The starting design was a nanobody directed against a response regulator receiver domain-containing protein from Epilithonimonas. All structures and binding effects described here are model predictions, and experiments might show otherwise.

Target sequence: MSKKAILIFDINPSFRELLEVIFLESAYRVVLSDSSQDAVQQIDFHRPYVVLINTWLSGDNAFKIMHHIRQDLYFNNIPVILLGTNFNLAAIKNEVGADDYILQPLDIDELEYKMDRYSYEITI

Starting nanobody, numbered sequentially along the chain: QVQLVESGGGSVQAGGSLRLSCAASGKTLGIFARGWFRQAPGKEREGVAALVIARRDTYYADSVKGRFTVSLDNAKNTVYLQMNSLKPEDTALYYCAAETKRIREILPPEEYDYWGQGTQVTVSA

The predicted pose of the binder on its target:
């Protein structure tokens, strides 16, 4: 059974455990990374449909990750969704060039809806 | 804003091979997918192959699976279609296309944003 990979950059261990339980029976395989080092290499390894970035890594780390993604010859158009609690998250999304955002506390229905919207396959 | 130019078409005997190229120029960052389509005389245009750049996922029409391979040299902004074991039924005008949308919409996914002018492939018996 092949699931669609979603790569999440987040350092919160409790959030990691929650997501793994939530998505256990879904169409998604969630890969969690607590390190922004070599973000493009991690994307290349997992080939995710969508990348999620928790802005808690600090605003600077989200900016760094997005900068590397949008410059990459292959991954510059990968969908990216920001996660965070900051009321300025919509503005941060625009500044870093992400496609969307989700405010925490996390709404599972919103997360699944947005992941579905960005995880489509091409029909021939 | 994006221009696509196909090349590599020509005439070949059945069982032969051809490689088509599609060079993209202009503002090529932001392209999500590259595709190949074909139209034979008296027929509707049909999808042949597609590639999602970031995932390197490839998609093929049933009629060409195992015979055609799509690949990408993103440094040259060029996608290729390697066509092996060609049949007279593969005779068509081949177009490349590029899609920039990365969010699923109600619109059919085969409606690509940019199209080339086409290159002719003719396969004789």
């Amino acid at each position: 059974m092949s699931k669609k990979a979603i790569l999440i950059f987040d350092i919160n261990p409790s959030f990691r455990e929650l997501l793994e339980v939530i998505f256990l029976e879904s169409a998604y395989r969630v890969v969690l990374s607590d390190s922004s080092q070599d973000a493009v290499q991690q994307i290349d390894f997992h080939r995710p449909y969508v990348v999620l970035i928790n802005t808690w890594l600090s605003g600077d780390n989200a900016f760094k990750i997005m900068h590397h993604i949008r410059q990459d010859l292959y991954f510059n158009n990968i969908p990216v969704i920001l996660l965070g609690t900051n009321f300025n998250l919509a503005a941060i999304k625009n500044e870093v060039g992400a496609d969307d955002y989700i405010l925490q506390p996390l709404d599972i229905d919103e997360l699944e809806y947005k992941m579905d919207r960005y995880s489509y396959e091409i029909t021939i | 804003q994006v221009q696509l130019v196909e090349s590599g078409g020509g005439s070949v005997q059945a069982g032969g091979s051809l490689r088509l190229s599609c060079a993209a120029s202009g503002k090529t960052l932001g392209i999500f997918a590259r595709g190949w389509f074909r139209q034979a005389p008296g027929k509707e245009r049909e999808g042949v192959a597609a590639l999602v750049i970031a995932r390197r996922d490839t998609y093929y029409a049933d009629s060409v699976k195992g015979r055609f391979t799509v690949s990408l040299d993103n440094a040259k902004n060029t996608v290729y279609l390697q066509m092996n074991s060609l049949k007279p039924e593969d005779t068509a005008l081949y177009y490349c296309a590029a899609e920039t949308k990365r969010i699923r919409e109600i619109l059919p996914p085969e409606e690509y944003d940019y199209w080339g002018q086409g290159t002719q492939v003719t396969v004789s018996a």

The binder's CDR1 lay against target N76 and N77. CDR2 covered target R47 to Y49, Y74, F75 and the C-terminal tail around I122, while framework residues also met Y74. From CDR3, R102 formed a salt bridge with target D99, and K101, I103 and R104 ran along target R117 to Y120.

## Trial 1

Replacing L with F at position 29 and D with E at position 57 was predicted to weaken binding. Binder L29 had rested on target N76, and binder D57 had only grazed target Y49. The variant could not be placed reliably, so neither replacement could be singled out.

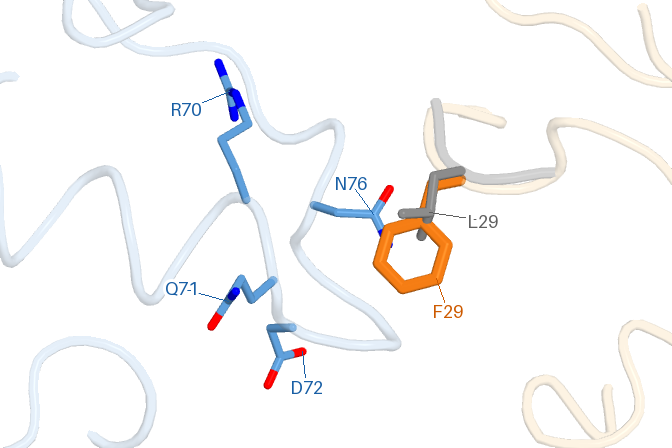
L to F at position 29 near target R70, Q71, D72 and N76, with the old side chain gray, the new one orange and target residues blue. Only one of the repeated predictions is pictured each time, with dashes for its possible hydrogen bonds; the text counts only contacts that most of the models share.

## Trial 2

E to R at position 105, in CDR3, was predicted to boost binding, and this variant became the current lead. The glutamate had no steady partner, and the arginine only brushed target T123 and I124. Elsewhere, binder R102 and R104 gained hydrogen bonds to the backbone of target N77 and R117, respectively, though some other contacts lapsed. The benefit may have been indirect, perhaps from removing negative charge near target E121 and the C-terminus.

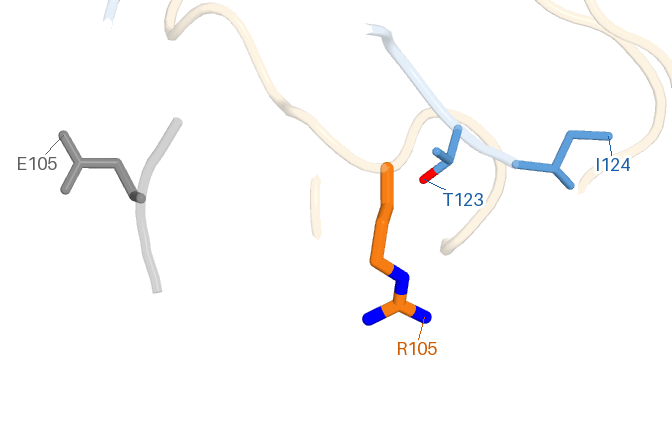
E to R at position 105 near target T123 and I124, with the old binder laid onto the new pose.

## Trial 3

Together, V to L at position 52 and R to K at position 56 were computed to be strongly unfavorable. In the current lead, these CDR2 residues had held separate patches: V52 sat against target I122, while R56 lay on target Y74 and formed a salt bridge with D44. Although both replacements were conservative, no trustworthy pose emerged to explain the loss.

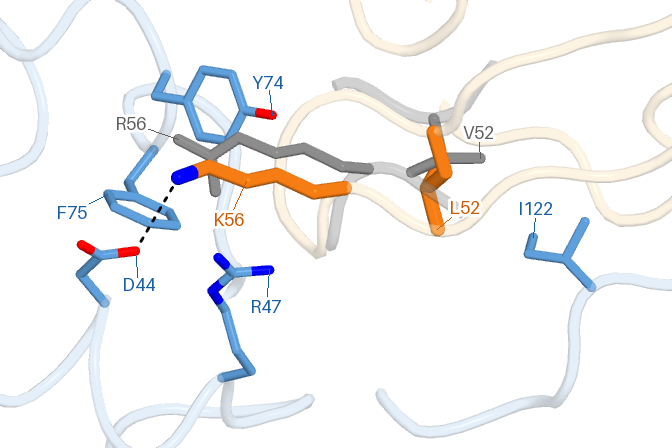
V to L at position 52 and R to K at position 56, with target D44, R47, Y74, F75 and I122.

## Trial 4

Changing L to Y at position 29 was predicted to diminish binding sharply. The leucine had packed against target N76, whereas the tyrosine variant's placement was uncertain. As in trial 1, an aromatic ring may have suited this polar loop poorly.

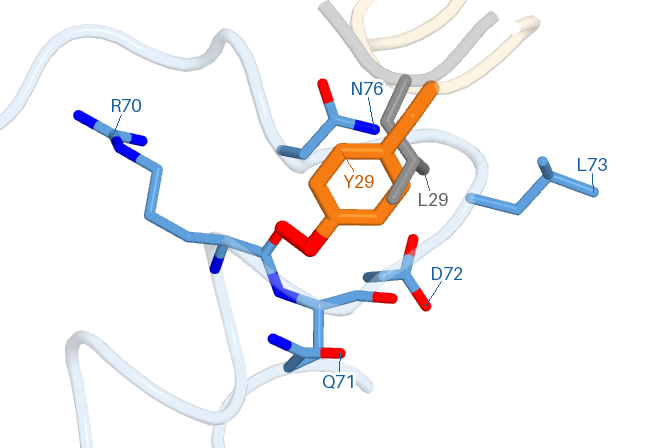
L to Y at position 29 beside target R70 to L73 and N76.

## Trial 5

F to Y at position 32, combined with R to T at position 102, was predicted to be very harmful. The pose shifted, and binder residue 32 moved from target I122 to N77. Binder R102 had bonded to target N77, D99 and Y120 and packed on P79, but the short threonine scarcely reached D99. Losing that network was a plausible cause, although the two replacements were not separated.

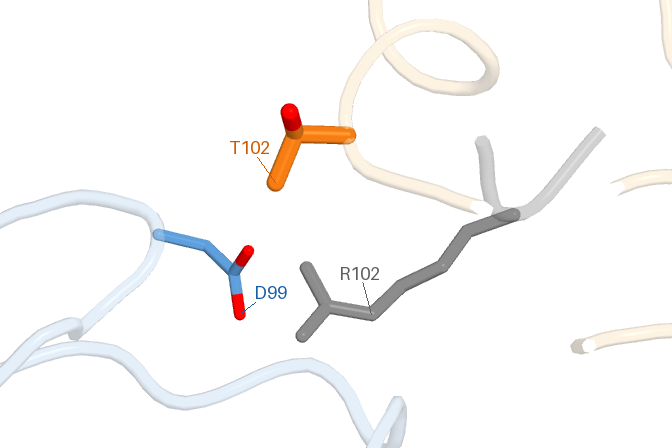
R to T at position 102 near target D99, with the old binder laid onto the new pose.

## Trial 6

F to E at position 32 was predicted to weaken binding. The CDR1 phenylalanine had packed against target I122, while the glutamate merely skimmed target N77. A charged side chain was probably a poor substitute at this hydrophobic contact.

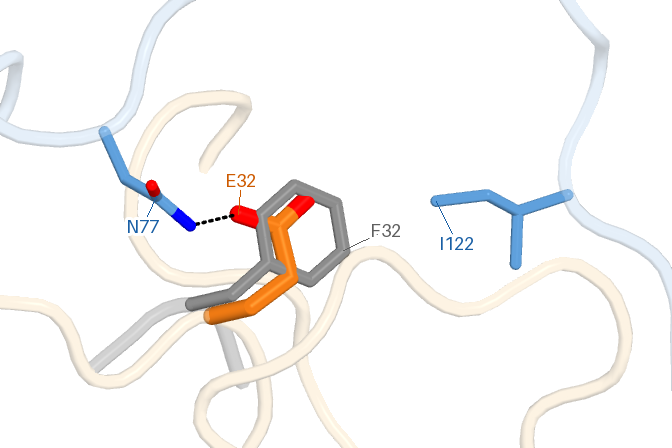
F to E at position 32, with target N77 and I122.

## Trial 7

Replacing R with K at position 102 was computed to be unfavorable. Lysine kept the salt bridge to target D99 and the hydrogen bonds to N77, but the backbone bond to Y120 disappeared. Binder R104 also lost its bonds to target R117 and T123. Positive charge alone therefore seemed insufficient.

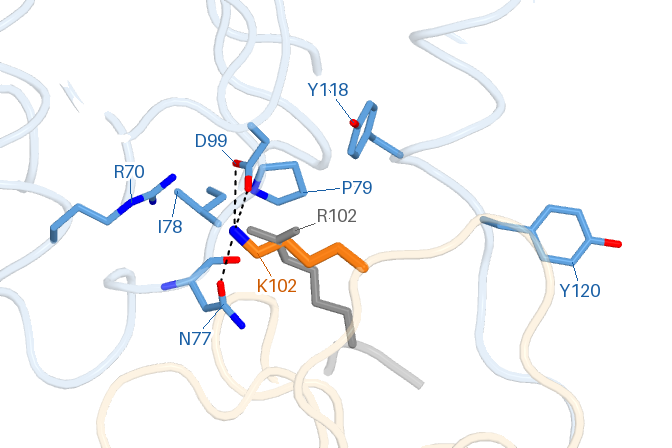
R to K at position 102 among target R70, N77, P79, D99 and Y120.

## Trial 8

R to L at position 104 was predicted to diminish binding greatly. Leucine preserved the packing on target Y120 and the backbone pairing with T123, but could not supply arginine's hydrogen bond to the R117 backbone. The site appeared to prefer a long, polar side chain, though the contacts hardly explained so large a loss.

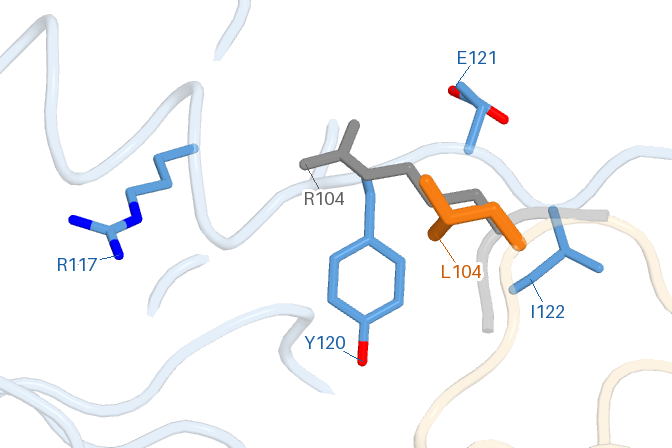
R to L at position 104, with target R117, Y120, E121 and I122.

## Trial 9

A to Y at position 54 and P to I at position 108 were jointly predicted to strengthen binding, and both passed into the current lead. In CDR2, the alanine had touched target F75, whereas the tyrosine packed against Y49, I78 and P79 and hydrogen-bonded to the Y49 backbone. In CDR3, the proline had grazed target I124, and the isoleucine found no steady partner. Filling the largely hydrophobic patch beside position 54 was the likelier explanation, but neither replacement was tested alone.

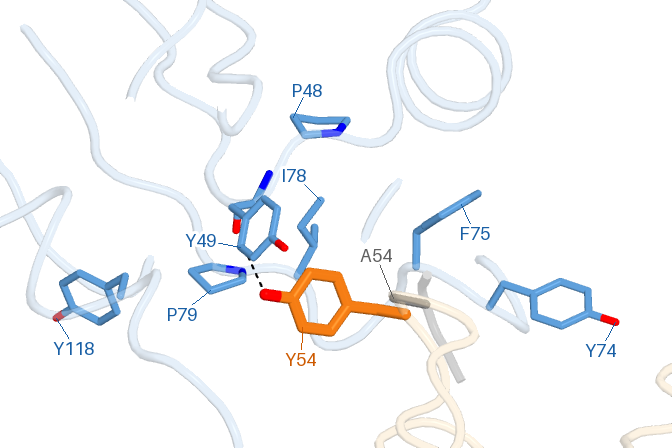
A to Y at position 54 among target Y49, F75, I78 and P79.

## Trial 10

Changing R to H at position 104 was predicted to be harmful. Histidine retained the contacts with target Y120 and T123 and added packing on I122, while neighboring binder I103 lost its backbone bond to Y120. The bond from binder R104 to target R117 had already lapsed in trial 9, so arginine's length or charge, missing from both histidine and leucine, may have mattered more.

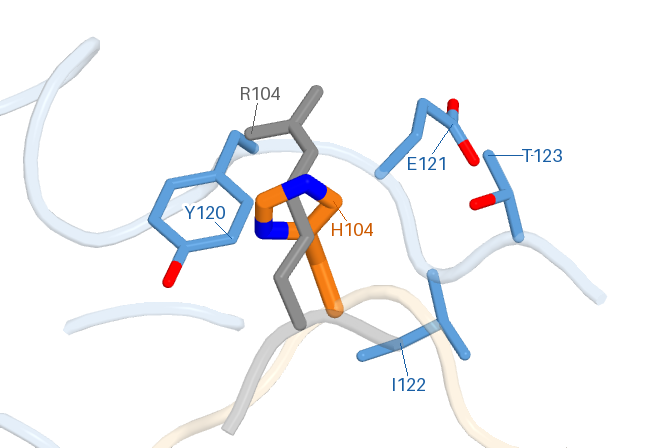
R to H at position 104 alongside target Y120 to T123.

## Trial 11

R to Y at position 102 was predicted to weaken binding. Tyrosine packed broadly, reaching target Y118, but traded the D99 salt bridge for a hydrogen bond and gave up the backbone bond to Y120. Taken with the threonine and lysine variants, this suggested that the site favored arginine's combination of reach, charge and hydrogen-bonding capacity.

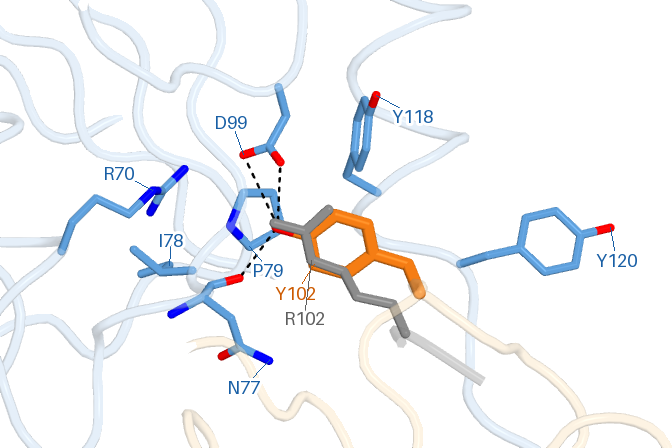
R to Y at position 102, with target N77, P79, D99, Y118 and Y120.

## Trial 12

G to S at position 30 was computed to be unfavorable. The glycine backbone had hydrogen-bonded to target N76 and N77, which serine only brushed, and a new backbone bond from binder L29 to N76 did not compensate. Having no side chain probably let CDR1 approach these asparagines closely.

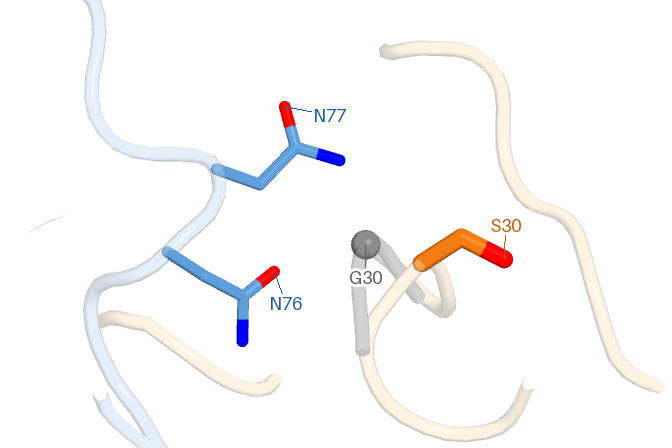
G to S at position 30 next to target N76 and N77.

## Trial 13

I to L at position 53, together with R to L at position 56, was predicted to diminish binding severely. Both leucines still packed on target Y74. Position 56 shed its like-charge pairing with target R47, but also its salt bridge with D44, and binder Y54, R102 and I103 lost hydrogen bonds. As in trial 3, losing binder R56 may have contributed, but its role was never isolated.

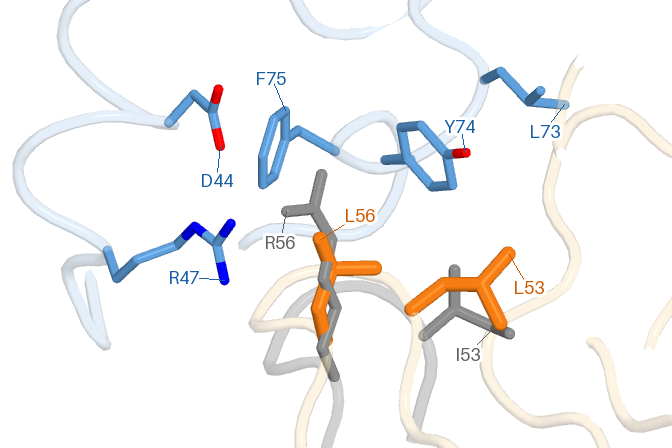
I to L at position 53 and R to L at position 56, with target D44, R47 and Y74.

## Trial 14

On its own, L to F at position 29 was predicted to be harmful. The leucine now rested on target Q71, and the phenylalanine spread across R70 to L73 and N76. Meanwhile, binder F32 lost contact with target N77, and binder I103 lost its bond to Y120. The bulkier ring may have gained local packing at the expense of the wider fit, consistent with the earlier aromatic replacements here.

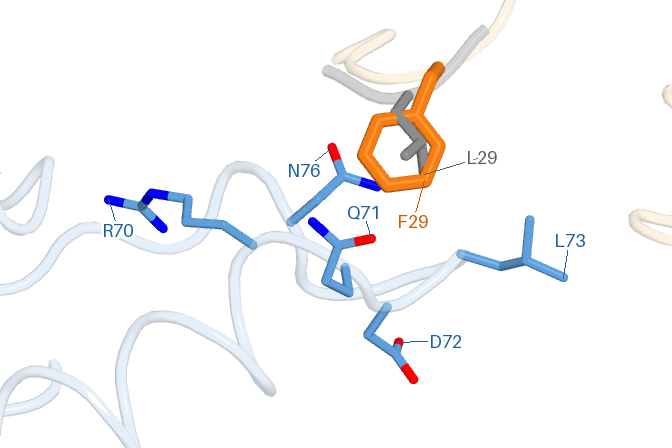
L to F at position 29 against target R70 to L73 and N76.

## Trial 15

L to S at position 51, in CDR2, was predicted to be helpful and was carried forward. Neither residue touched the target steadily. Binder Y54 gained packing on target N77, while binder T100 lost a backbone bond to it. These contacts did not clearly explain the gain, which may have reflected a change in how CDR2 settled.

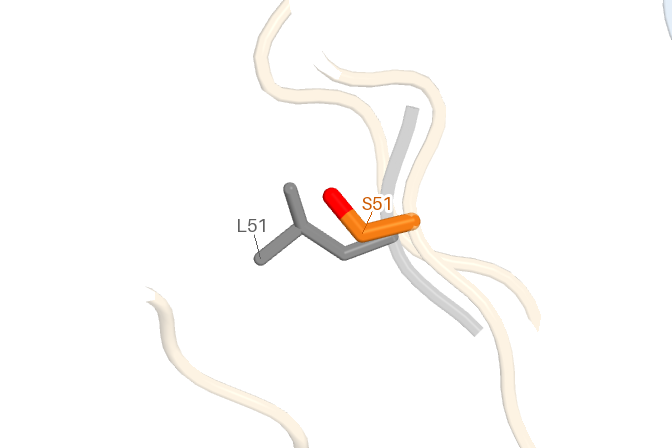
L to S at position 51, with no target residue close enough to be drawn.

## The best design

The best design carried L to S at position 51, A to Y at position 54, E to R at position 105 and P to I at position 108. It was predicted to bind far better than the starting nanobody, with a confidently modelled interface.

Final sequence: QVQLVESGGGSVQAGGSLRLSCAASGKTLGIFARGWFRQAPGKEREGVAASVIYRRDTYYADSVKGRFTVSLDNAKNTVYLQMNSLKPEDTALYYCAAETKRIRRILIPEEYDYWGQGTQVTVSA

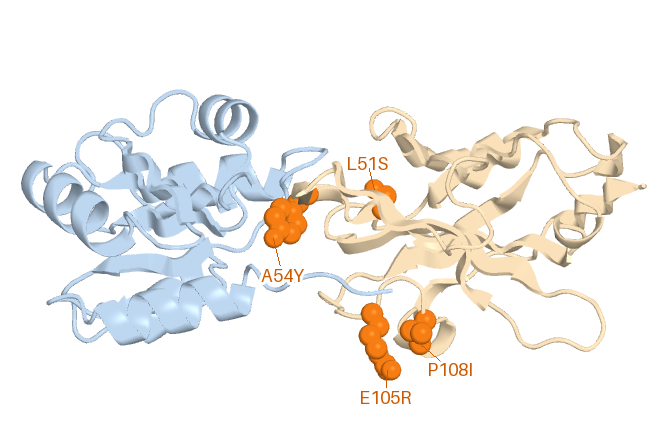
The final complex, with the target pale blue, the binder pale orange and side chains that differ from the start as orange spheres.

## What the target wants from a binder

The predictions favored arginine at binder position 102, linking target N77 and D99, and at 104, lying on Y120 as CDR3 paired with the T123 backbone. In CDR1, they favored leucine at 29 and glycine at 30 against the asparagine loop, and phenylalanine at 32 against target I122. In CDR2, the favored arrangement placed tyrosine at 54 against target Y49, I78 and P79, with V52, I53 and R56 retained, although these four positions were only changed in pairs. Serine at 51 and arginine at 105 appeared to help indirectly.

The predictions argued against aromatic rings at 29, a side chain at 30, negative charge at 32 or 105, and substitutes for the arginines at 102 and 104. Extra local packing was not favored when hydrogen bonds along the target's tail were lost with it.